The target, a SnoaL-like domain-containing protein from Bacillota: MNATHKQIVEAYFTGWISQNKQQILDTLREDVYIEECYGPCYSGKKQITTWLDNWFKRGEVLSWNITEEWFDQKKDTYMCKWQFECLYKEEKGRFDGMSIIIFANNQIKTIEEFQTTAKHEYPY

The starting design, a 74-residue minibinder: GEHSKAELRAAVDRLADSLPPEYAREARFARKVLDLFSDDTEQTRRAFRAVLESFGQVLPDTPLTDWARDFLAD

Backbone model:
């Protein structure tokens, strides 16, 4: 396994949990591209900075746990399943998802997120 | 059930090809996983199974969801 890639991804996730904008940005290449599981896309650290500023005004990540991971050394790629909890606009959110993360020069170049949460919890 | 890499690959291909247009990102994700993992390893089989499980959970009740669930149960 590539411990460096895992460490970078963990720094990205813990940066969100701790609201550490600089820690998040330090994991990213200047030409980073991020596609959120909700659809929005951000290109470059300037757009990411704006996204982080606005997101943290409205919410807080309570937890973001990696539950399973994969790595492809030839393509410098990390994939994971995760569980995410947040407070956003005063409502608690809980989501399961997956990410494909591509690296260049030990920094994140691309993140694509996909939500895999089963939404139907209608108890009786 | 136990499935070979080839069986899991075919299942992921079928799922990606059958997803309606509103799930285009999910179809692209599935195809990217197929491209990322080519070795016949347990890691590859785990990746393909994870795609099938994940999309079986997020799709509404449809023949695709039923098929994916039934495939994974065998």
């Amino acid at each position: 396994m590539n411990a460096t890639h895992k460490q970078i991804v963990e720094a990205y996730f813990t940066g969100w949990i701790s609201q550490n904008k600089q820690q998040i940005l330090d994991t990213l290449r200047e030409d980073v591209y991020i596609e959120e599981c909700y659809g929005p896309c951000y290109s470059g650290k300037k757009q990411i900075t704006t996204w982080l500023d606005n997101w943290f005004k409205r919410g807080e990540v309570l937890s973001w746990n990696i539950t399973e991971e994969w790595f492809d050394q030839k393509k410098d790629t990390y994939m994971c399943k995760w569980q995410f909890e947040c407070l956003y606009k005063e409502e608690k959110g809980r989501f399961d998802g997956m990410s494909i993360i591509i690296f260049a020069n030990n920094q994140i170049k691309t993140i694509e997120e996909f939500q895999t949460t089963a939404k139907h919890e209608y108890p009786y | 059930g136990e499935h070979s890499k080839a069986e899991l690959r075919a299942a992921v291909d079928r799922l990606a090809d059958s997803l309606p247009p509103e799930y285009a990102r999910e179809a692209r994700f599935a195809r990217k996983v197929l491209d990322l993992f080519s070795d016949d390893t347990e890691q590859t089989r785990r990746a393909f199974r994870a795609v099938l499980e994940s999309f079986g959970q997020v799709l509404p009740d449809t023949p695709l969801t039923d098929w994916a669930r039934d495939f994974l149960a065998d």

The site lies mostly on the target's β-strands, where Trp70, Met79, Met98, Ile100 and Phe114 form a hydrophobic surface bordered by Glu35, Glu68 and Glu112. The binder covers it with helices 2 and 3 and the loop between them. All structures and binding effects described here are computed, and however plausible they seem, none has been measured.

Each trial makes substitutions in the best binder so far, called the reference. Trial 1 applies Asp35→Tyr, Ser54→Tyr and Val58→Leu to the starting design, and the predicted effect is strongly negative. In the reference, Asp35 grazes target Lys75, while Ser54 and Val58 in helix 3 rest on target Thr116. The variant cannot be placed reliably on the target, so crowding by the larger side chains is only a guess.

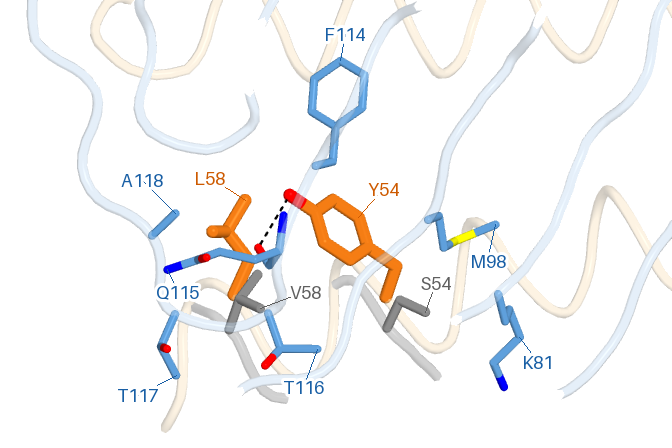
Ser54→Tyr and Val58→Leu near target Phe114 and Thr116, with old side chains in gray, new ones in orange and target residues in blue. Each close-up shows one of several predicted models, with close polar atoms joined by dashes; the description keeps to bonds found in a majority of the models.

Trial 2 combines Phe29→Trp, Leu36→Arg and Phe37→Ile, and is predicted to be neutral. The tryptophan keeps the old ring's contacts with target Met98, Ile100 and Phe114 and extends to Glu112 and Glu113. Binder Arg36 gains a salt bridge to target Glu112, but Ile37 no longer reaches target Trp70. The binder also shifts and loses its salt bridges to target Glu35, so gains and losses may cancel. The reference stays.

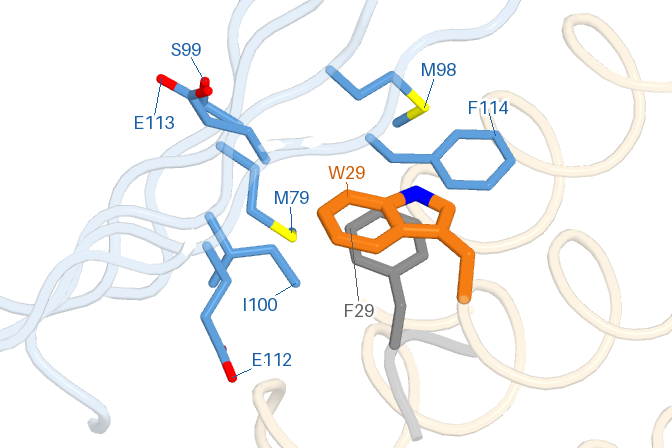
Phe29→Trp beside target Met98, Ile100, Glu112 and Phe114.

Trial 3, with Asp35→Glu, Leu59→Pro and Asp74→Arg, comes out far behind in the prediction. Of the original residues, only Asp35 even brushes the target, at Lys75; the other two sit in loops. No dependable complex emerges, and the old contacts do not explain why.

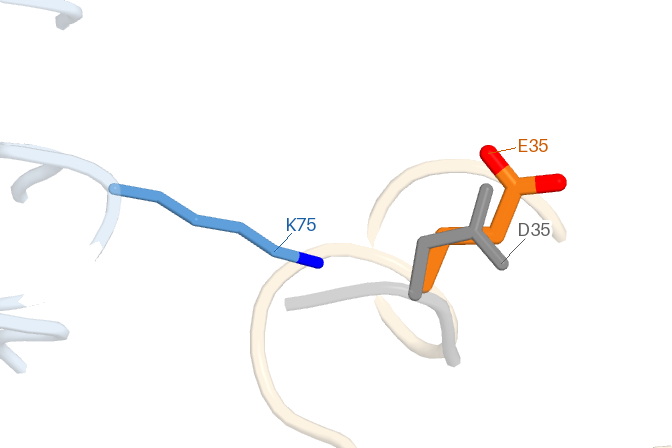
Asp35→Glu beside target Lys75.

Trial 4 introduces Arg25→Tyr, Phe29→Leu and Val58→Tyr, for a large predicted loss. In helix 2 of the reference, Arg25 pairs with target Glu35 and hydrogen-bonds to the neighboring backbone, and Phe29 lies on the hydrophobic surface. Removing the charge, shrinking the nonpolar side chain and adding bulk by target Thr116 could each contribute, but the variant's position is too uncertain to tell.

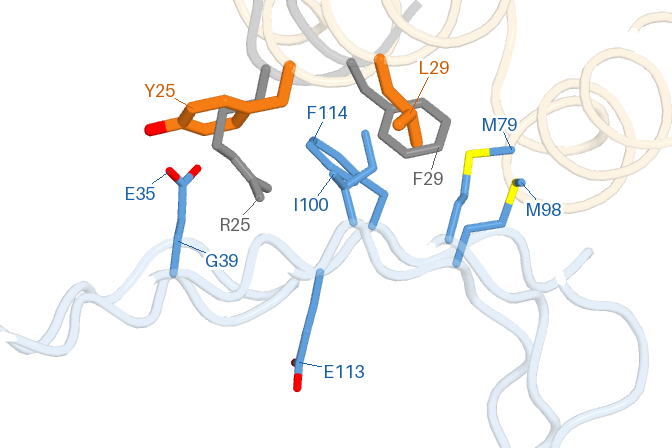
Arg25→Tyr and Phe29→Leu near target Glu35, Met98 and Phe114, with the variant laid onto the earlier design's pose.

In trial 5, Gln43→Asn, Ala47→Leu and Leu59→Tyr are predicted to be highly deleterious. Binder Gln43 and Ala47 both lie against target Trp70, and Gln43 also hydrogen-bonds to the backbone of target Phe71. The variant finds no convincing placement. Asparagine may be too short to make that bond, or leucine too large to fit beside the indole ring.

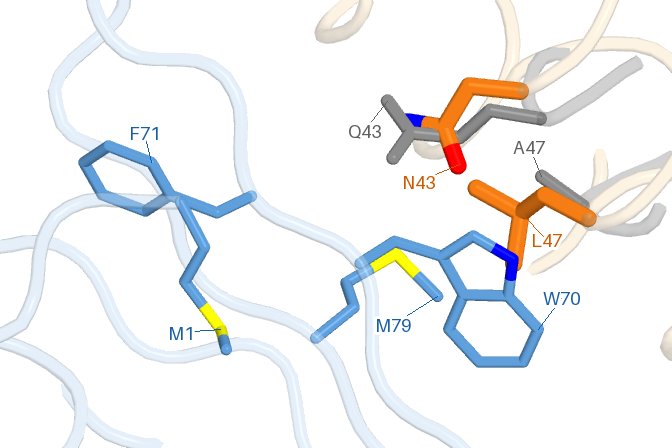
Gln43→Asn and Ala47→Leu beside target Trp70 and Phe71.

Trial 6 makes the single substitution Leu36→Phe, which underperforms in silico. Near the end of helix 2, the leucine touches target Thr77 and Ile100, and the ring keeps both and adds Ile102. Binder Ser38 gains a hydrogen bond to target Asp72, but helix 3 loses hydrogen bonds to target Glu69 and Trp70. Extra packing in one place seems to disturb the fit in another.

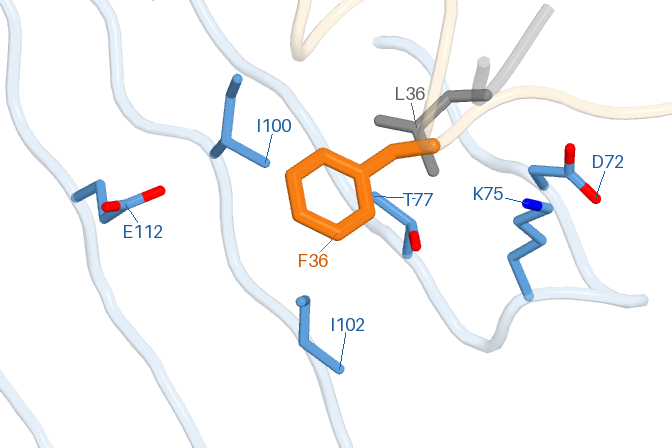
Leu36→Phe among target Thr77, Ile100 and Ile102.

Trial 7 brings together Arg25→Leu, Lys32→Pro, Asp35→Leu and Ala47→Asp, and the predicted loss is large. The reference's salt bridges from Arg25 to target Glu35 and from Lys32 to target Glu112 become impossible, and no reliable complex is found. Proline may also distort helix 2, and aspartate would put a charge against target Trp70.

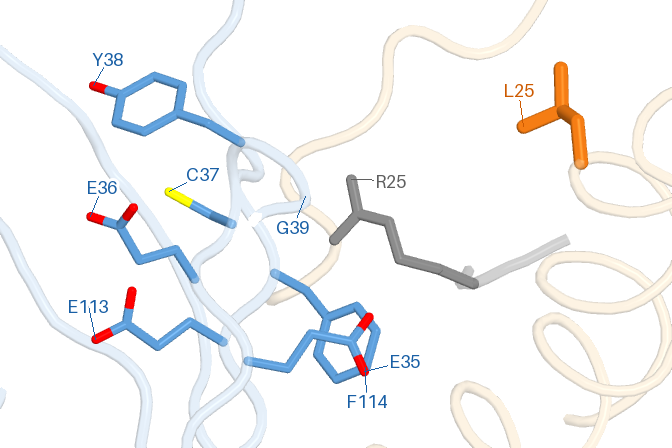
Arg25→Leu near target Glu35, Glu36 and Cys37, with the variant laid onto the earlier design's pose.

With Arg25→Lys, Asp35→Glu and Arg46→Ser, trial 8 comes out behind in the prediction. Binder Lys25 lies on target Phe114, giving up the arginine's bonds to target Glu35 and the nearby backbone. Binder Glu35 gains a backbone hydrogen bond with target Lys75. Binder Ser46 hydrogen-bonds to target Trp70, where the arginine had also paired with target Glu68. The lost salt bridges may matter, but this trial cannot separate them.

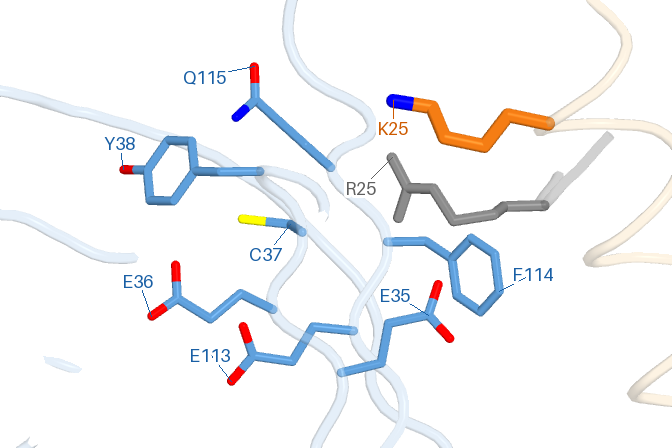
Arg25→Lys near target Glu35, Cys37 and Phe114.

With Ser54→Ala, Phe55→Leu and Ala73→Arg, trial 9 comes out ahead in the prediction. Binder position 54 trades its contact with target Thr116 for Phe114. Binder Leu55 meets the same ring, whereas the phenylalanine had no lasting contact, and Val58 joins in. Smaller nonpolar side chains plausibly let helix 3 settle onto this aromatic residue. Arg73, in helix 4, stays clear of the target. All three substitutions enter the reference.

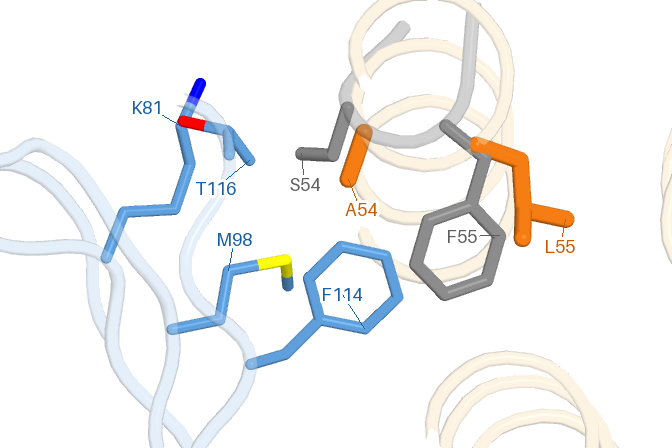
Ser54→Ala and Phe55→Leu near target Met98, Phe114 and Thr116.

Trial 10 tests Arg25→Leu, Lys32→Tyr and Asp61→Phe, and underperforms badly in silico. Binder Asp61 lies in a loop outside the interface, but Arg25 and Lys32 pair with target Glu35 and Glu112. As in trial 7, both charges go and the binder has no well-defined placement, which suggests that this acidic edge needs basic partners.

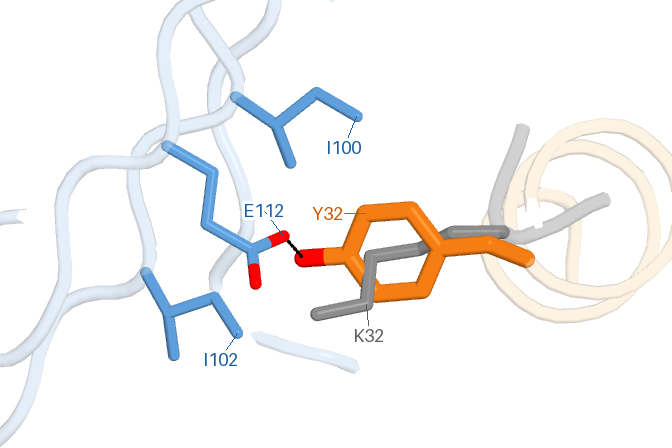
Lys32→Tyr beside target Ile100, Ile102 and Glu112.

Trial 11 makes only Asp39→Tyr, and its predicted effect is strongly negative. The aspartate, in the loop between helices 2 and 3, just reaches target Lys74, and the variant yields no trustworthy complex. So light a contact hardly explains the result, though the aspartate may offer charge attraction or help shape the loop.

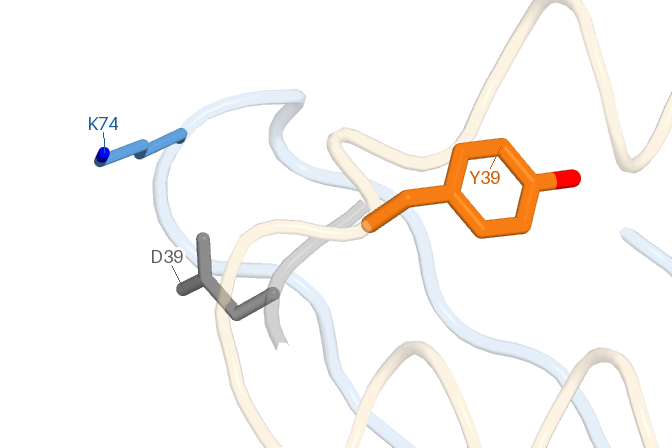
Asp39→Tyr beside target Lys74.

Trial 12 combines Asp35→Glu, Arg46→Ser, Val58→Ile and Asp74→Gln, for a predicted gain. As in trial 8, binder Glu35 makes a backbone hydrogen bond with target Lys75 and Ser46 bonds to target Trp70, so the salt bridge to target Glu68 appears dispensable. Binder Ile58 offers more nonpolar surface to valine's partners, target Phe114 and Thr116, while Gln74 makes no steady contact. No substitution can take sole credit, and all four are carried forward.

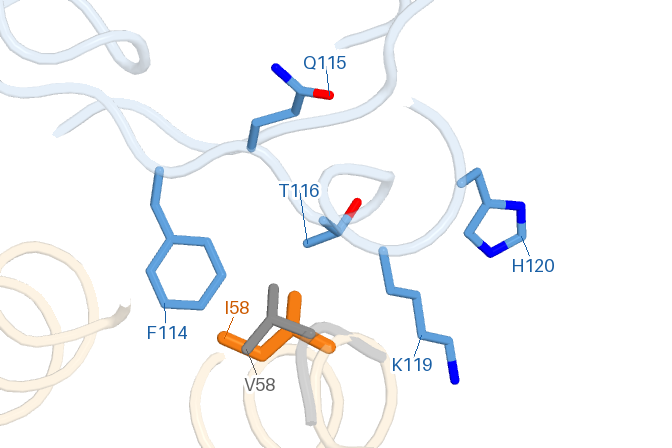
Val58→Ile beside target Phe114 and Thr116.

Trial 13 makes Val33→Phe, Ser46→Phe and Leu55→Met, a set predicted to be severely deleterious. The reference's Val33 nestles against target Met79 and Ile100, its Ser46 bonds to target Trp70, and its Leu55 touches target Phe114. Two new rings may overfill the interface, although there is no credible complex in which to check this.

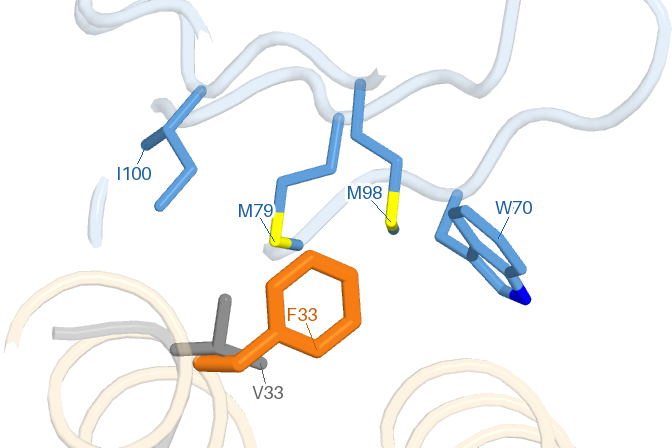
Val33→Phe near target Trp70, Met79 and Ile100.

In trial 14, Leu36→Lys, Ser38→Ile and Ala47→Phe leave the design far behind in the prediction. Beforehand, binder Leu36 lies against target Lys75, Thr77 and Ile102, Ser38 skims target Asp72 and Lys75, and Ala47 faces target Trp70. The new contacts cannot be established, but as in trials 5 and 7, lack of room at position 47 is one possible cause.

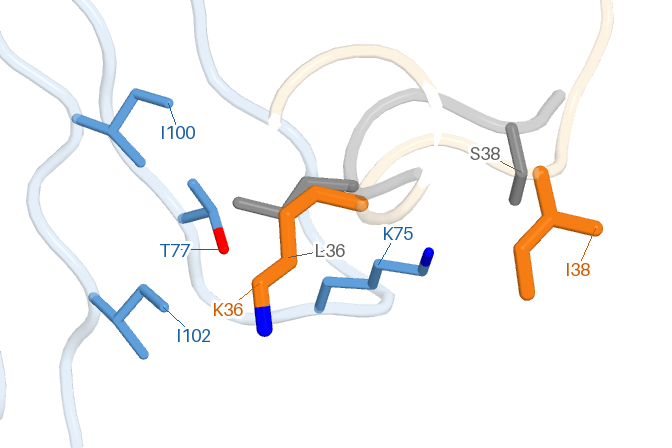
Leu36→Lys and Ser38→Ile near target Lys75, Thr77 and Ile102.

Trial 15 introduces Tyr23→Ile, Phe37→Thr and Ala47→Phe, with a large predicted loss. Binder position 23 loses its hydrogen bond to target Tyr122. Binder Thr37 only grazes target Met79, where the ring had also covered Trp70, Phe71, Asp72 and Thr77. The new Phe47 touches a broad patch around target Trp70, yet binder Leu55 and Ile58 come off target Phe114. The bulky ring may be propping helix 3 away from the sheet.

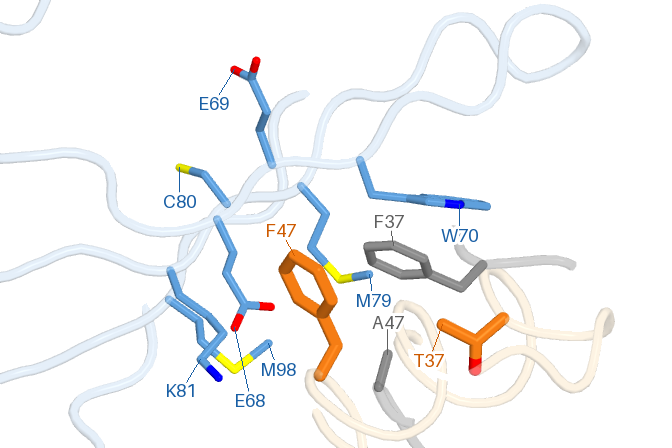
Ala47→Phe and Phe37→Thr near target Trp70, Met79 and Met98, with the old binder laid onto the new pose.

Trial 16, with Glu26→Trp, Ala50→Ser and Ile58→Gln, underperforms by a wide margin in silico. Binder Trp26 lies on target Phe114, as the glutamate did. The serine adds hydrogen bonds to target Glu68 and Lys81, and the glutamine to the backbone of target Thr116 and Thr117, while helix 2 loses some packing against target Ile100 and Ile102. Polar groups must shed water to enter an interface, and these new bonds may not repay that cost.

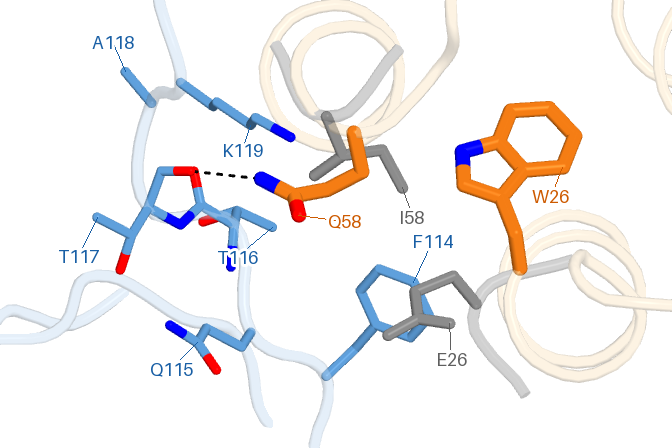
Ile58→Gln and Glu26→Trp near target Phe114, Thr116 and Thr117.

Trial 17 makes only Gly56→Leu, which is predicted to be beneficial. Neither residue has a steady contact with the target, but the neighboring binder Gln57 now touches and hydrogen-bonds to target Thr116. Leucine favors a helix much more than glycine does, so it may act by steadying helix 3. The substitution joins the reference.

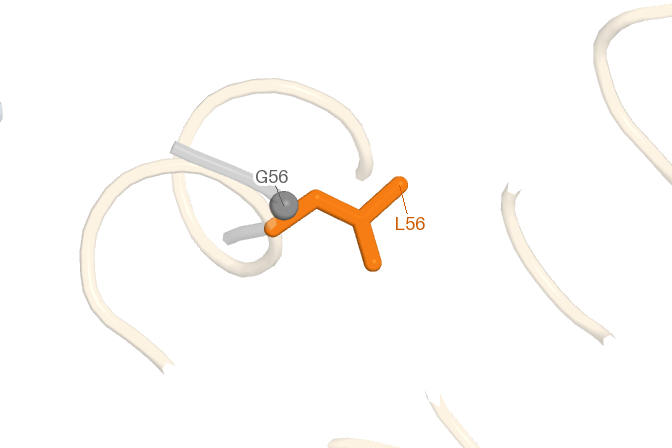
Gly56→Leu, with no target residue close enough to be drawn.

Trial 18 tests Arg25→Lys alone, and the prediction is essentially unchanged. The lysine loses the salt bridge to target Glu35 but still lies against it, and hydrogen-bonds to the backbone of target Glu36 and Gly39. A long, positively charged donor seems sufficient here, so this substitution need not explain trial 8 by itself. The reference keeps its arginine.

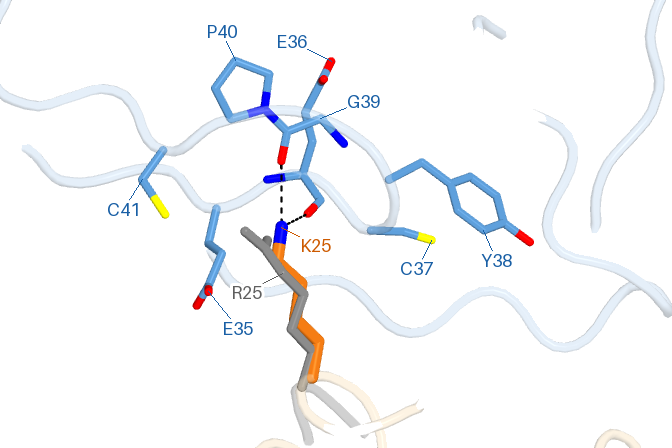
Arg25→Lys beside target Glu35, Glu36 and Gly39.

Trial 19 combines Leu36→Asn, Leu55→Val and Leu59→Ala, and outperforms the reference in silico. Binder Asn36 retains only the contact with target Thr77, Val55 stays on target Phe114, and Ala59 gives up a faint contact with target Lys119. Binder Gln57 leaves target Thr116, but Arg25 now reaches target Phe114 and the Glu113 backbone, and binder Phe29 gains target Met79. The smaller side chains may together allow a closer fit. All three are kept.

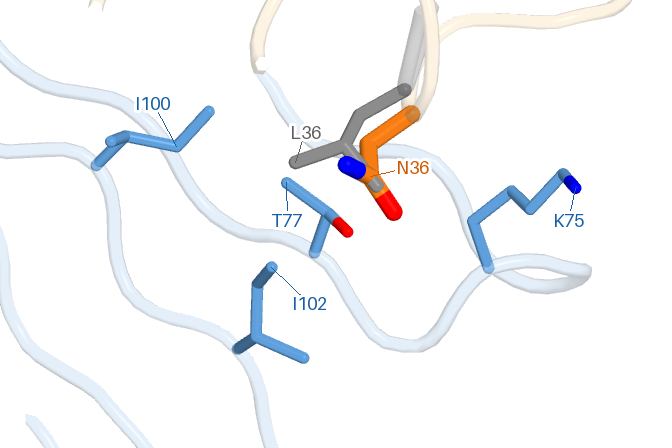
Leu36→Asn near target Lys75, Thr77 and Ile102.

The best design overall comes from trial 19 and is far ahead of the start in the prediction, with a confidently modelled interface. It carries Asp35→Glu, Leu36→Asn, Arg46→Ser, Ser54→Ala, Phe55→Val, Gly56→Leu, Val58→Ile, Leu59→Ala, Ala73→Arg and Asp74→Gln.

Its sequence: GEHSKAELRAAVDRLADSLPPEYAREARFARKVLENFSDDTEQTRSAFRAVLEAVLQIAPDTPLTDWARDFLRQ

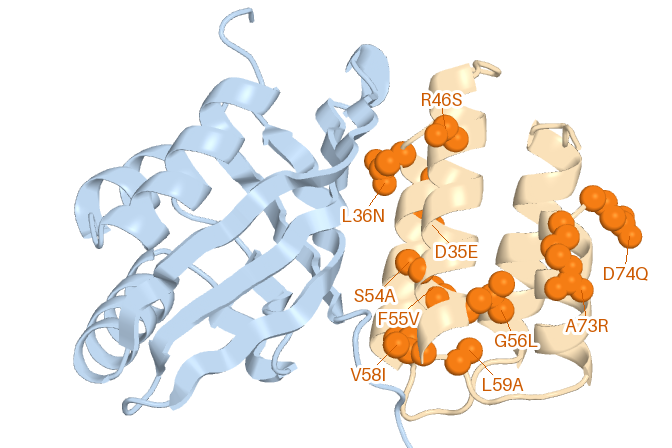
The final complex, with the target in pale blue, the binder in pale orange and side chains that differ from the start as orange spheres.

Against this target, the predictions favor a close hydrophobic fit with complementary charges at its edges. Binder Phe29 and Val33 cover the patch around target Met79 and Ile100, and binder Phe37 supplies a ring beside target Trp70. Helix 3 does best with small residues at 46, 47 and 50 facing that tryptophan, compact aliphatic ones at 54, 55 and 58 facing target Phe114, and leucine rather than glycine at 56. At the edges, the favored binder has arginine or lysine at 25, basic residues at 28 and 32 for target Glu35 and Glu112, and aspartate at 39 for target Lys74.

The predictions disfavor phenylalanine at binder position 36 and tyrosine at 39, each tested alone. On the less certain evidence of combined substitutions, they also argue against bulk at 33, 47 or 54, polar replacements at 50 and 58, proline within helix 2, and removal of the positive charges at 25 and 32.